Target, a bAvd-like domain-containing protein: MEKLVLYQKVYDFLLYLYPIIAKFPKYEKFTLQTQIKNCVIDLERCVIKANKSTAKKSNLYEADVLIEELKMLIRLAHDLRYINPKQYGVICGKIAEIGSLLGGLIKFAQSGR

Starting antibody Fv: VH: EVQLQESGPSLVKPSQTLSLTCSVTGDSITRGGWSWIRKFPGNKLEYMGYIFTGRFTYYHPSLKSRISITRDTSKNQHYLQLSSVTTEDTATYYCANRRLYYWGEGTLVTVSA VL: DIVLTQSPATLSVTPGDSVSLSCRASQSVRPYLHWYQQKSHESPRLLIKYAEFLYSGIPSRFSGSGSGTDFTLSINSVETEDFGMYFCQQVSRNLRTFGGGTKLEIK

Structure prediction before any mutation:
């Protein structure tokens, strides 16, 4: 149940984020824009693998690293003024929610429950 | 397959700047981050820092005043510069990706008068 | 800085022996600890990621475990190709740190 919620939250985040990063300057199309997209897609892939694999914890840990990388990329986009302060706040809030759900799943997996 | 290769001088005089190149094949250096690590005589490993997305750098606090990590995307290379070297900077220098999954072969640099 | 203390510094064994190498962290890093092997004249090779997961292509005789600040790399039935240096490394902080290493050598 919580794994399905995490999957859906990352998918909804991707849907929210795509039109925002699509407005980055054209010279970022194959750099920062693509880097952000790939990071979120890789995050979703890790969530899918954690659902379907006996190596659940390893994929949850990879997802946790990807969240930290995503924060770095979003911070850069904000510092370069591609994302305004309001958008940055909303994006950070969504990332924090995903991180909280992931943290709960990691703790649950570590407890054996 | 990602391969990394270090190149540069094997002997540097004290007070000079050590300059090394890491050539990357099998992946674009625009993806993710790229690190430098060194191994001192006696097998002590030290993480020196990374460049992430070409715009974020992180440096070991003890090296921060002397170190620069940069890249050239047209050559698919990243670089280490370490200024004001002393004999204590004698080490084998490795480049790697930021996660340290892929390492170069290493290059021995001796700092000697 | 997170200090990683490896013990023993040197471990002398006969091929076929089973061994355990210890890594202790000054602060909790679980699960963000990796194990590397470095043979003479080679670069480090990732063995175990996230304390317990074999990296691709690593033989199953290698295994890792850990709790809180204490981590163990185990080699079941050491082979002649396994002799060399072993390092633990934490990735829970931007400042990555390595243990001092354990030398696995033939008795």
């Amino acid at each position: 149940m919580e794994k399905l919620v995490l999957y859906q939250k990352v998918y909804d985040f991707l849907l929210y984020l795509y039109p925002i990063i699509a407005k980055f300057p054209k010279y970022e199309k194959f750099t920062l824009q693509t880097q952000i997209k790939n990071c979120v897609i890789d995050l979703e892939r890790c969530v899918i693998k954690a659902n379907k694999s006996t190596a659940k914890k390893s994929n949850l840990y990879e997802a946790d690293v990807l969240i930290e990388e995503l924060k770095m990329l979003i911070r850069l986009a904000h510092d370069l003024r591609y994302i305004n302060p309001k958008q940055y706040g909303v994006i950070c809030g969504k990332i924090a929610e995903i991180g909280s759900l992931l943290g709960g799943l990691i703790k649950f997996a570590q407890s054996g429950r | 397959e990602v391969q990394l290769q270090e190149s540069g001088p094997s002997l540097v005089k004290p007070s000079q700047t050590l300059s090394l190149t890491c050539s990357v094949t099998g992946d674009s250096i625009t993806r993710g981050g790229w690190s430098w690590i060194r191994k001192f005589p006696g097998n002590k490993l030290e993480y020196m820092g990374y460049i992430f997305t070409g715009r974020f750098t992180y440096y070991h606090p003890s090296l921060k005043s002397r170190i620069s990590i940069t890249r050239d995307t047209s050559k698919n290379q990243h670089y280490l510069q370490l200024s004001s070297v002393t004999t204590e900077d004698t080490a084998t220098y490795y480049c790697a990706n930021r996660r340290l999954y892929y390492w170069g072969e290493g290059t021995l640099v001796t700092v000697s008068a | 800085d997170i200090v990683l203390t490896q013990s023993p510094a040197t471990l002398s064994v006969t091929p076929g022996d089973s061994v355990s190498l210890s890594c202790r962290a000054s602060q909790s890093v679980r699960p963000y600890l990796h194990w590397y092997q470095q043979k003479s004249h080679e670069s480090p090779r990732l063995l175990i990621k996230y304390a317990e997961f074999l990296y691709s292509g690593i033989p199953s005789r290698f295994s890792g475990s850990g709790s809180g600040t204490d981590f163990t790399l185990s080699i079941n039935s050491v082979e002649t190709e396994d002799f060399g240096m072993y390092f633990c490394q934490q990735v829970s902080r931007n400042l990555r740190t390595f243990g001092g290493g354990t030398k696995l050598e033939i008795k």

The site is mostly helical, with a hydrophobic patch (L32, M72, L73, L76) beside Q35 and an acidic stretch (E62, D64, E69) near Y61. Binder residues carry H: for the heavy chain or L: for the light, numbered sequentially along each, and target residues have no prefix. All structures and effects of sequence changes are inferred from computational predictions, not measured. Each variant is compared with the parent sequence, the best design up to that point.

Variant 1 combines H:F56->L and L:Y50->H. The phenylalanine rests on M72 and L76, while the tyrosine lies against Y61, E62 and V65 and hydrogen-bonds to E62. The result is a large predicted gain, and both replacements enter the parent sequence. Leucine keeps both partners, histidine keeps only Y61, and H:R98 gains a salt bridge to E68. Smaller side chains may let the surfaces settle together better, though neither replacement is tested alone.

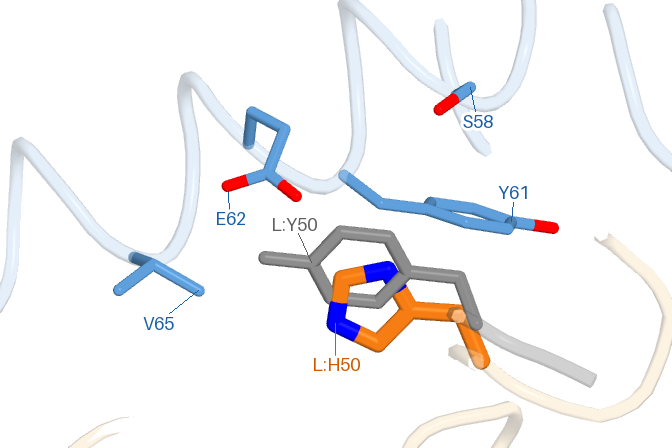
L:Y50->H beside S58, Y61, E62 and V65, with the old side chain gray, the new one orange and target residues blue. The close-ups each come from a single predicted structure, whose polar contacts are dashed; only those that persist from model to model count as bonds in the text.

Variant 2 makes H:R98->K, where arginine pairs with E68 and E69 and touches M72. It is predicted to be neutral and is not kept. Lysine retains only the E69 salt bridge, suggesting that the other contacts add little.

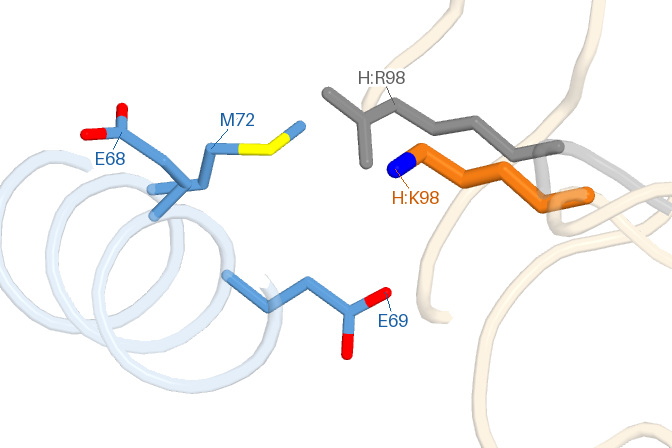
H:R98->K with target E68, E69 and M72.

Variant 3 carries L:E52->W and L:F53->L. The glutamate forms a salt bridge with K57, and the phenylalanine covers K57, S58 and Y61. A large predicted loss leaves the parent sequence unchanged. The variant cannot be placed reliably on the target, so losing the charge pair or the aromatic cover is only a possible cause.

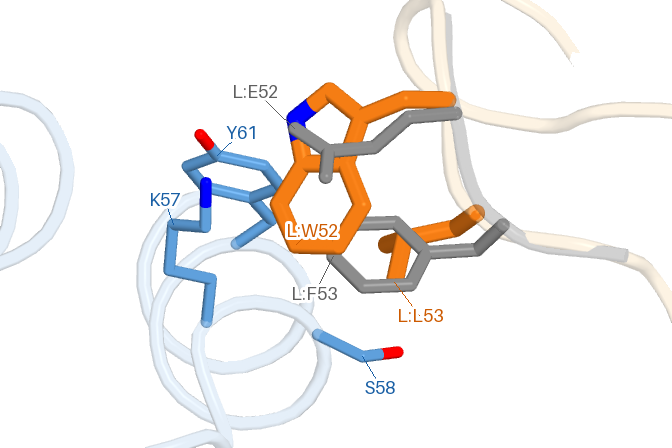
L:E52->W and L:F53->L overlaid on the parent's pose, near K57, S58 and Y61.

Variant 4 pairs H:F52->L, at a ring touching E69, M72 and L73, with L:H50->Y, which reverts the histidine on Y61. The prediction hardly moves, and neither is retained. Leucine holds the same partners and adds a backbone hydrogen bond to Q35, while tyrosine regains E62. H:R31 also comes close to the like-charged R45, which might offset the added bonds.

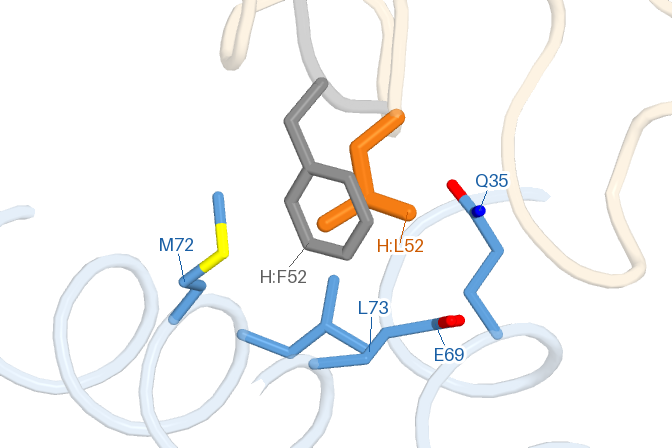
H:F52->L among Q35, E69, M72 and L73.

Variant 5 introduces H:L56->V and H:Y101->N, where leucine contacts M72 and L76 and tyrosine hydrogen-bonds to E62. The pair is predicted to be strongly deleterious and is dropped. No dependable pose emerges, but both shorter side chains could fall short of their partners.

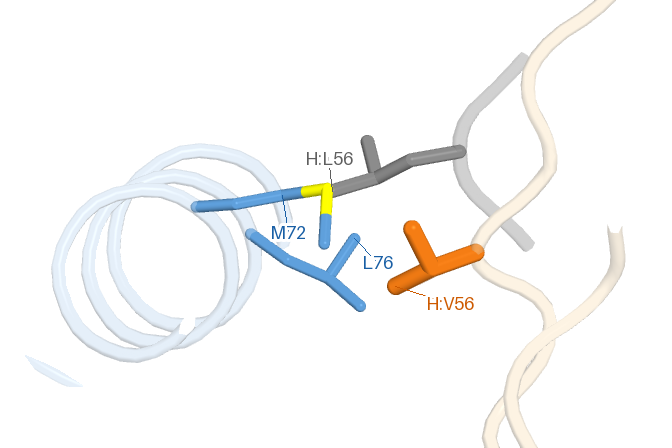
H:L56->V beside M72 and L76.

Variant 6 joins H:F52->L, at the ring on E69, M72 and L73, to L:P31->A, at the proline on Y61. This brings a predicted gain, and both are carried forward. Leucine again adds the backbone bond to Q35, and alanine stays on Y61. Framework residue H:R71 now bonds to Q35 and L:Y32 reaches Y61, although H:T30 loses Q35 and H:R99 loses E69. Removing proline may relax the light-chain loop, but its share is not isolated.

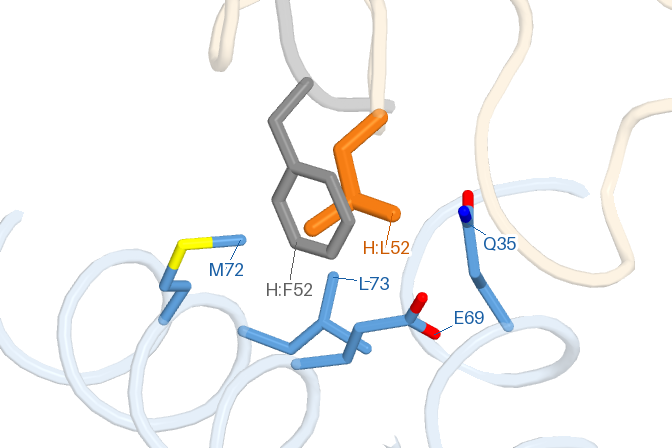
H:F52->L with target Q35, E69, M72 and L73.

Variant 7 is H:T53->V alone, at a threonine lying against L76. The predicted loss is large, so threonine stays. There is no trustworthy pose to explain it. The two side chains are similar in size, so the hydroxyl may matter in this version of the loop.

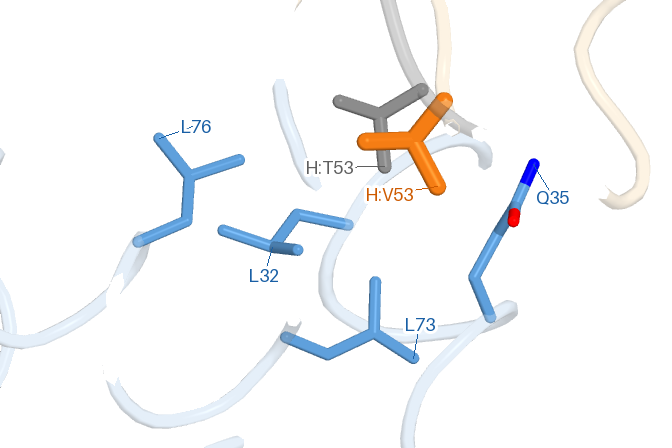
H:T53->V near L32, Q35, L73 and L76.

Variant 8 makes L:Y32->V, where tyrosine leans on Y61 and hydrogen-bonds to D64. It is predicted to be strongly deleterious and is set aside. Its placement is uncertain, but valine has neither the reach nor the hydroxyl to bond with D64, a plausible cause.

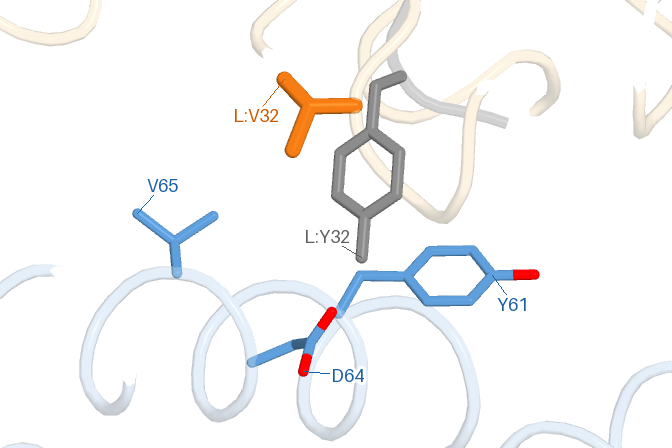
L:Y32->V beside Y61, D64 and V65.

Variant 9 combines H:L56->V, at the contact with M72 and L76, and H:R99->V, at an arginine that pairs with E62 and touches V65. A large predicted loss rules out the pair, and the complex is poorly defined. Removing a positive charge beside the acidic stretch could be costly, as could shortening the leucine.

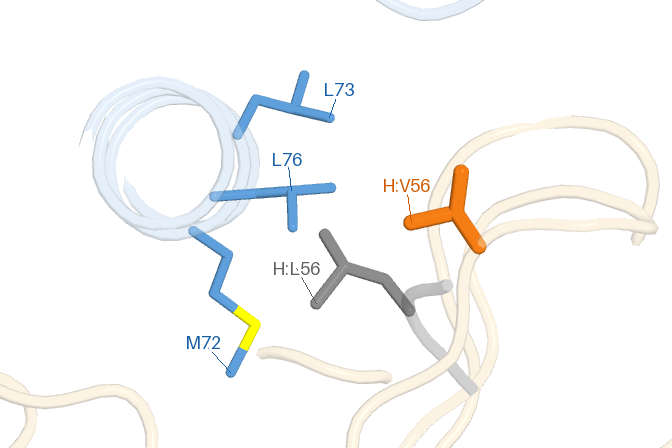
H:L56->V near M72, L73 and L76.

Variant 10 carries H:G32->N and L:A31->P. The glycine backbone bonds to Q35, and the alanine touches Y61. Together they are predicted to be strongly deleterious, and the parent sequence stands. No reliable contacts can be read. Earlier parents accommodate this proline, so crowding by asparagine near Q35 is a reasonable but unproven explanation.

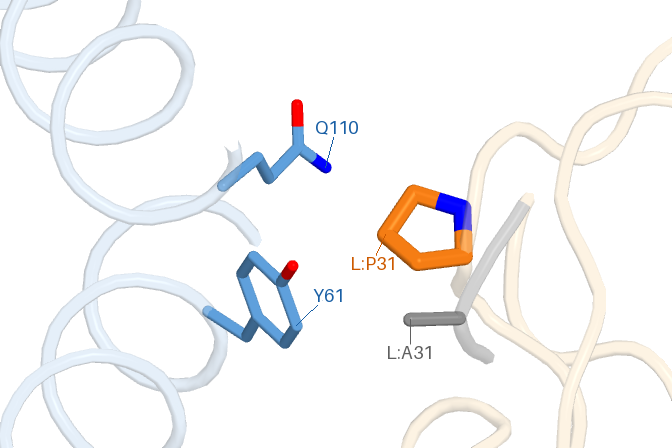
L:A31->P with target Y61 and Q110.

Variant 11 introduces H:Y50->W and H:G54->E. The tyrosine only grazes M72, and the glycine has no consistent partner. The pair is predicted to be beneficial and joins the parent sequence. Tryptophan sits against M72, H:T30 now touches Q35, and glutamate makes no lasting target contact. The larger ring may fill space over the methionine, though an indirect effect of glutamate remains possible.

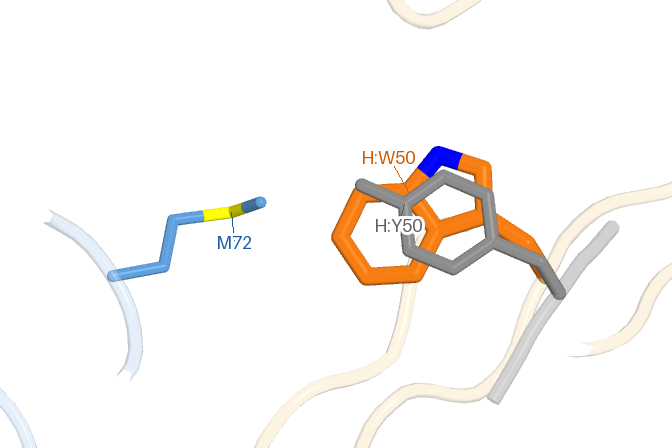
H:Y50->W beside M72.

Variant 12 pairs L:F53->R, at the ring over K57, S58 and Y61, with L:N94->H, at a residue that just brushes E68. There is essentially no predicted change, and neither is kept. Arginine shifts to A55 and S58, while the new histidine remains marginal. Added hydrogen bonds from L:H50 to S58 and from H:G32 to Q35 may compensate for the lost ring.

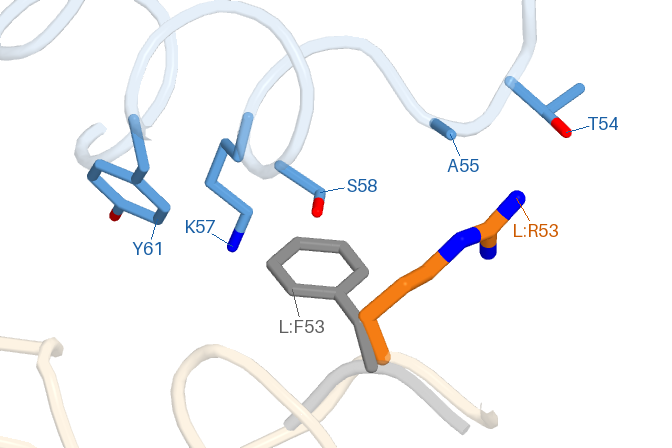
L:F53->R near T54, A55, K57, S58 and Y61.

Variant 13 applies H:T53->V to the current parent sequence, where threonine still lies against L76. This time there is a predicted gain, and valine is adopted. It nestles against L32, Q35 and L73, while H:T30 hydrogen-bonds to N38 and the H:G32 backbone to Q35. Only H:W50 and H:E54 distinguish this from variant 7, so one or both may position the loop to let a nonpolar side chain use the hydrophobic patch.

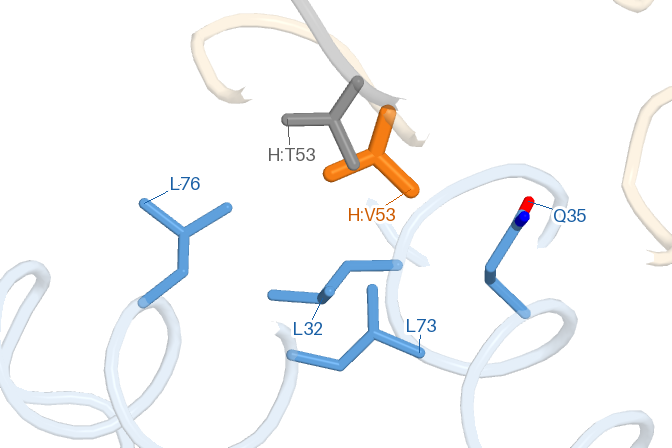
H:T53->V among L32, Q35, L73 and L76.

Variant 14 makes H:R31->E and L:Y32->R. The original arginine touches N38 and pairs with D42, close to R45, and the tyrosine bonds to D64. The outcome is a large predicted loss, and both are discarded. Although the new charges might seem to suit R45 and D64, no convincing pose forms. Repulsion from D42 or loss of the tyrosine could be responsible.

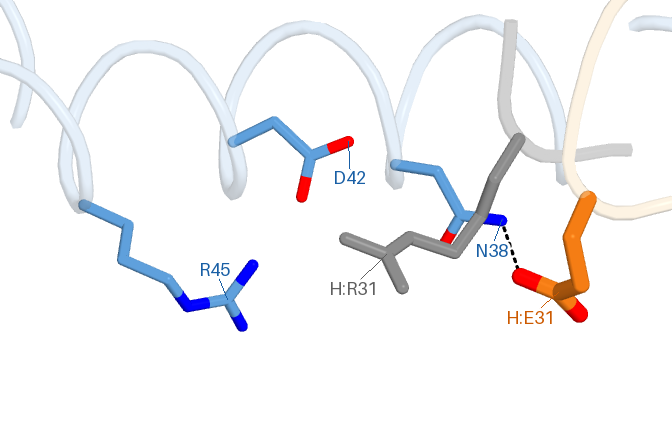
H:R31->E beside N38, D42 and R45.

Variant 15 is H:T30->V, where threonine touches T34 and bonds to N38 through both backbone and side chain. It is predicted to be neutral, and threonine remains. Valine preserves only the backbone bond, suggesting that the hydroxyl is dispensable here.

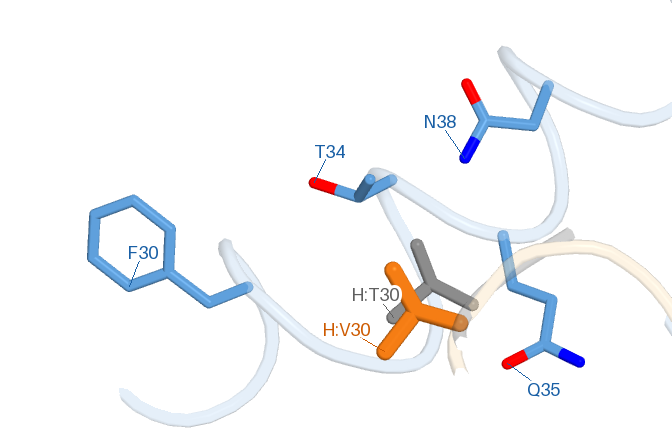
H:T30->V with target F30, T34, Q35 and N38.

Variant 16 combines H:L52->G and L:A31->P. The leucine contacts E69, M72 and L73 and bonds to Q35 through its backbone, while the alanine meets Y61. The combination is predicted to be strongly deleterious and is not carried forward. Its geometry is unresolved. Glycine would probably leave a cavity and loosen the loop, though proline may contribute too.

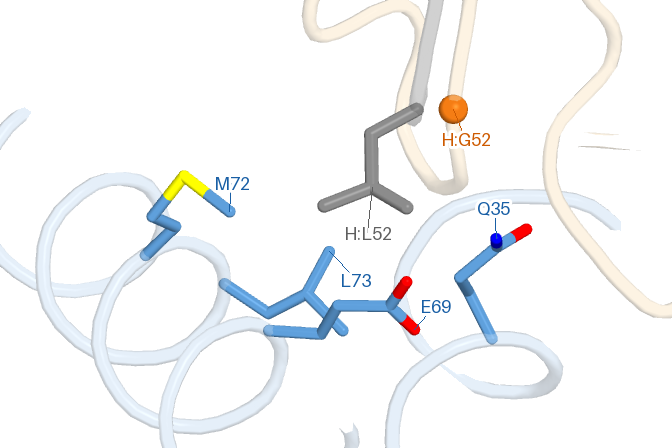
H:L52->G overlaid on the parent's pose, near Q35, E69, M72 and L73.

Variant 17 carries L:H50->Y, at the contact with Y61, and L:V91->S, at a residue with no stable target partner. Neither gain nor loss is predicted, so the parent sequence holds. Tyrosine keeps Y61 and bonds to E62, and serine remains uninvolved. H:T30 and H:R31 each lose a contact with N38, possibly cancelling the benefit of the added bond.

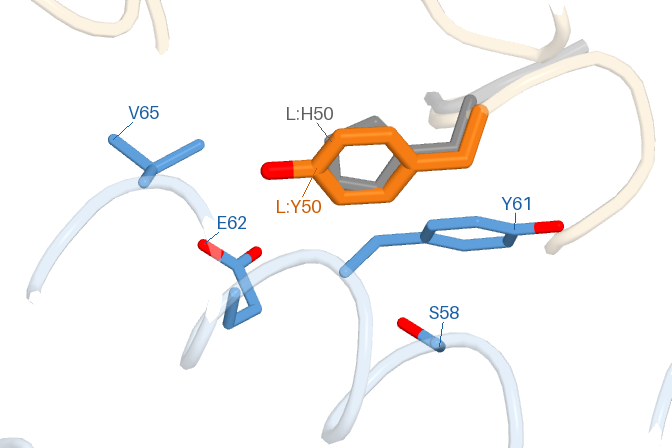
L:H50->Y beside S58, Y61, E62 and V65.

The best design is variant 13, a large predicted gain over the start with a confidently modelled interface. It carries H:Y50->W, H:F52->L, H:T53->V, H:G54->E, H:F56->L, L:P31->A and L:Y50->H.

Its sequence: VH: EVQLQESGPSLVKPSQTLSLTCSVTGDSITRGGWSWIRKFPGNKLEYMGWILVERLTYYHPSLKSRISITRDTSKNQHYLQLSSVTTEDTATYYCANRRLYYWGEGTLVTVSA VL: DIVLTQSPATLSVTPGDSVSLSCRASQSVRAYLHWYQQKSHESPRLLIKHAEFLYSGIPSRFSGSGSGTDFTLSINSVETEDFGMYFCQQVSRNLRTFGGGTKLEIK

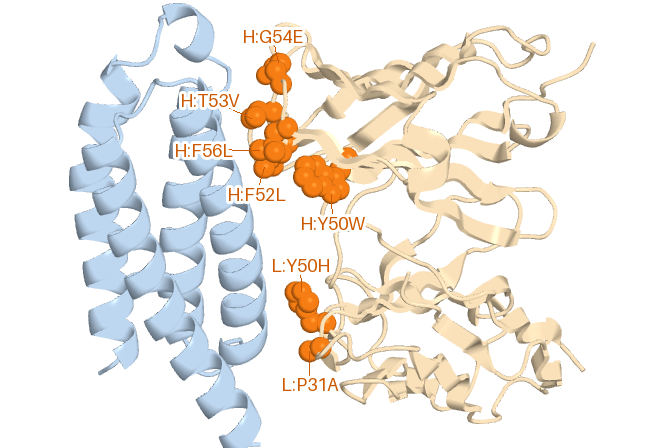
The whole final complex, with the target pale blue, the binder pale orange and side chains that differ from the start as orange spheres.

Against this target, the predictions favor a nonpolar CDR-H2 face over L32, M72, L73 and L76, with a large ring at H:W50 and leucines at H:L52 and H:L56. H:V53 helps in the loop containing H:W50 and H:E54, but is strongly disfavored without that pair. Alongside, Q35 takes hydrogen bonds from H:R71 and the backbones of H:G32 and H:L52.

The acidic residues are met in the modelled complex by positive charges and hydrogen-bond donors: H:R31 at D42, H:R98 or a lysine at E69, H:R99, H:Y101 and L:K49 at E62, and L:R30 and L:Y32 at D64. Around Y61, the favored design has a small L:A31 and rings at L:H50 and L:F53, both of which tolerate some change, with L:E52 pairing with K57.

The clearest replacement to avoid is L:Y32->V. The predictions also disfavor variants that shorten the CDR-H2 leucines, enlarge H:G32, or remove partners of D42, K57 or E62 at H:R31, L:E52, H:R99 or H:Y101, although that evidence comes entirely from paired replacements.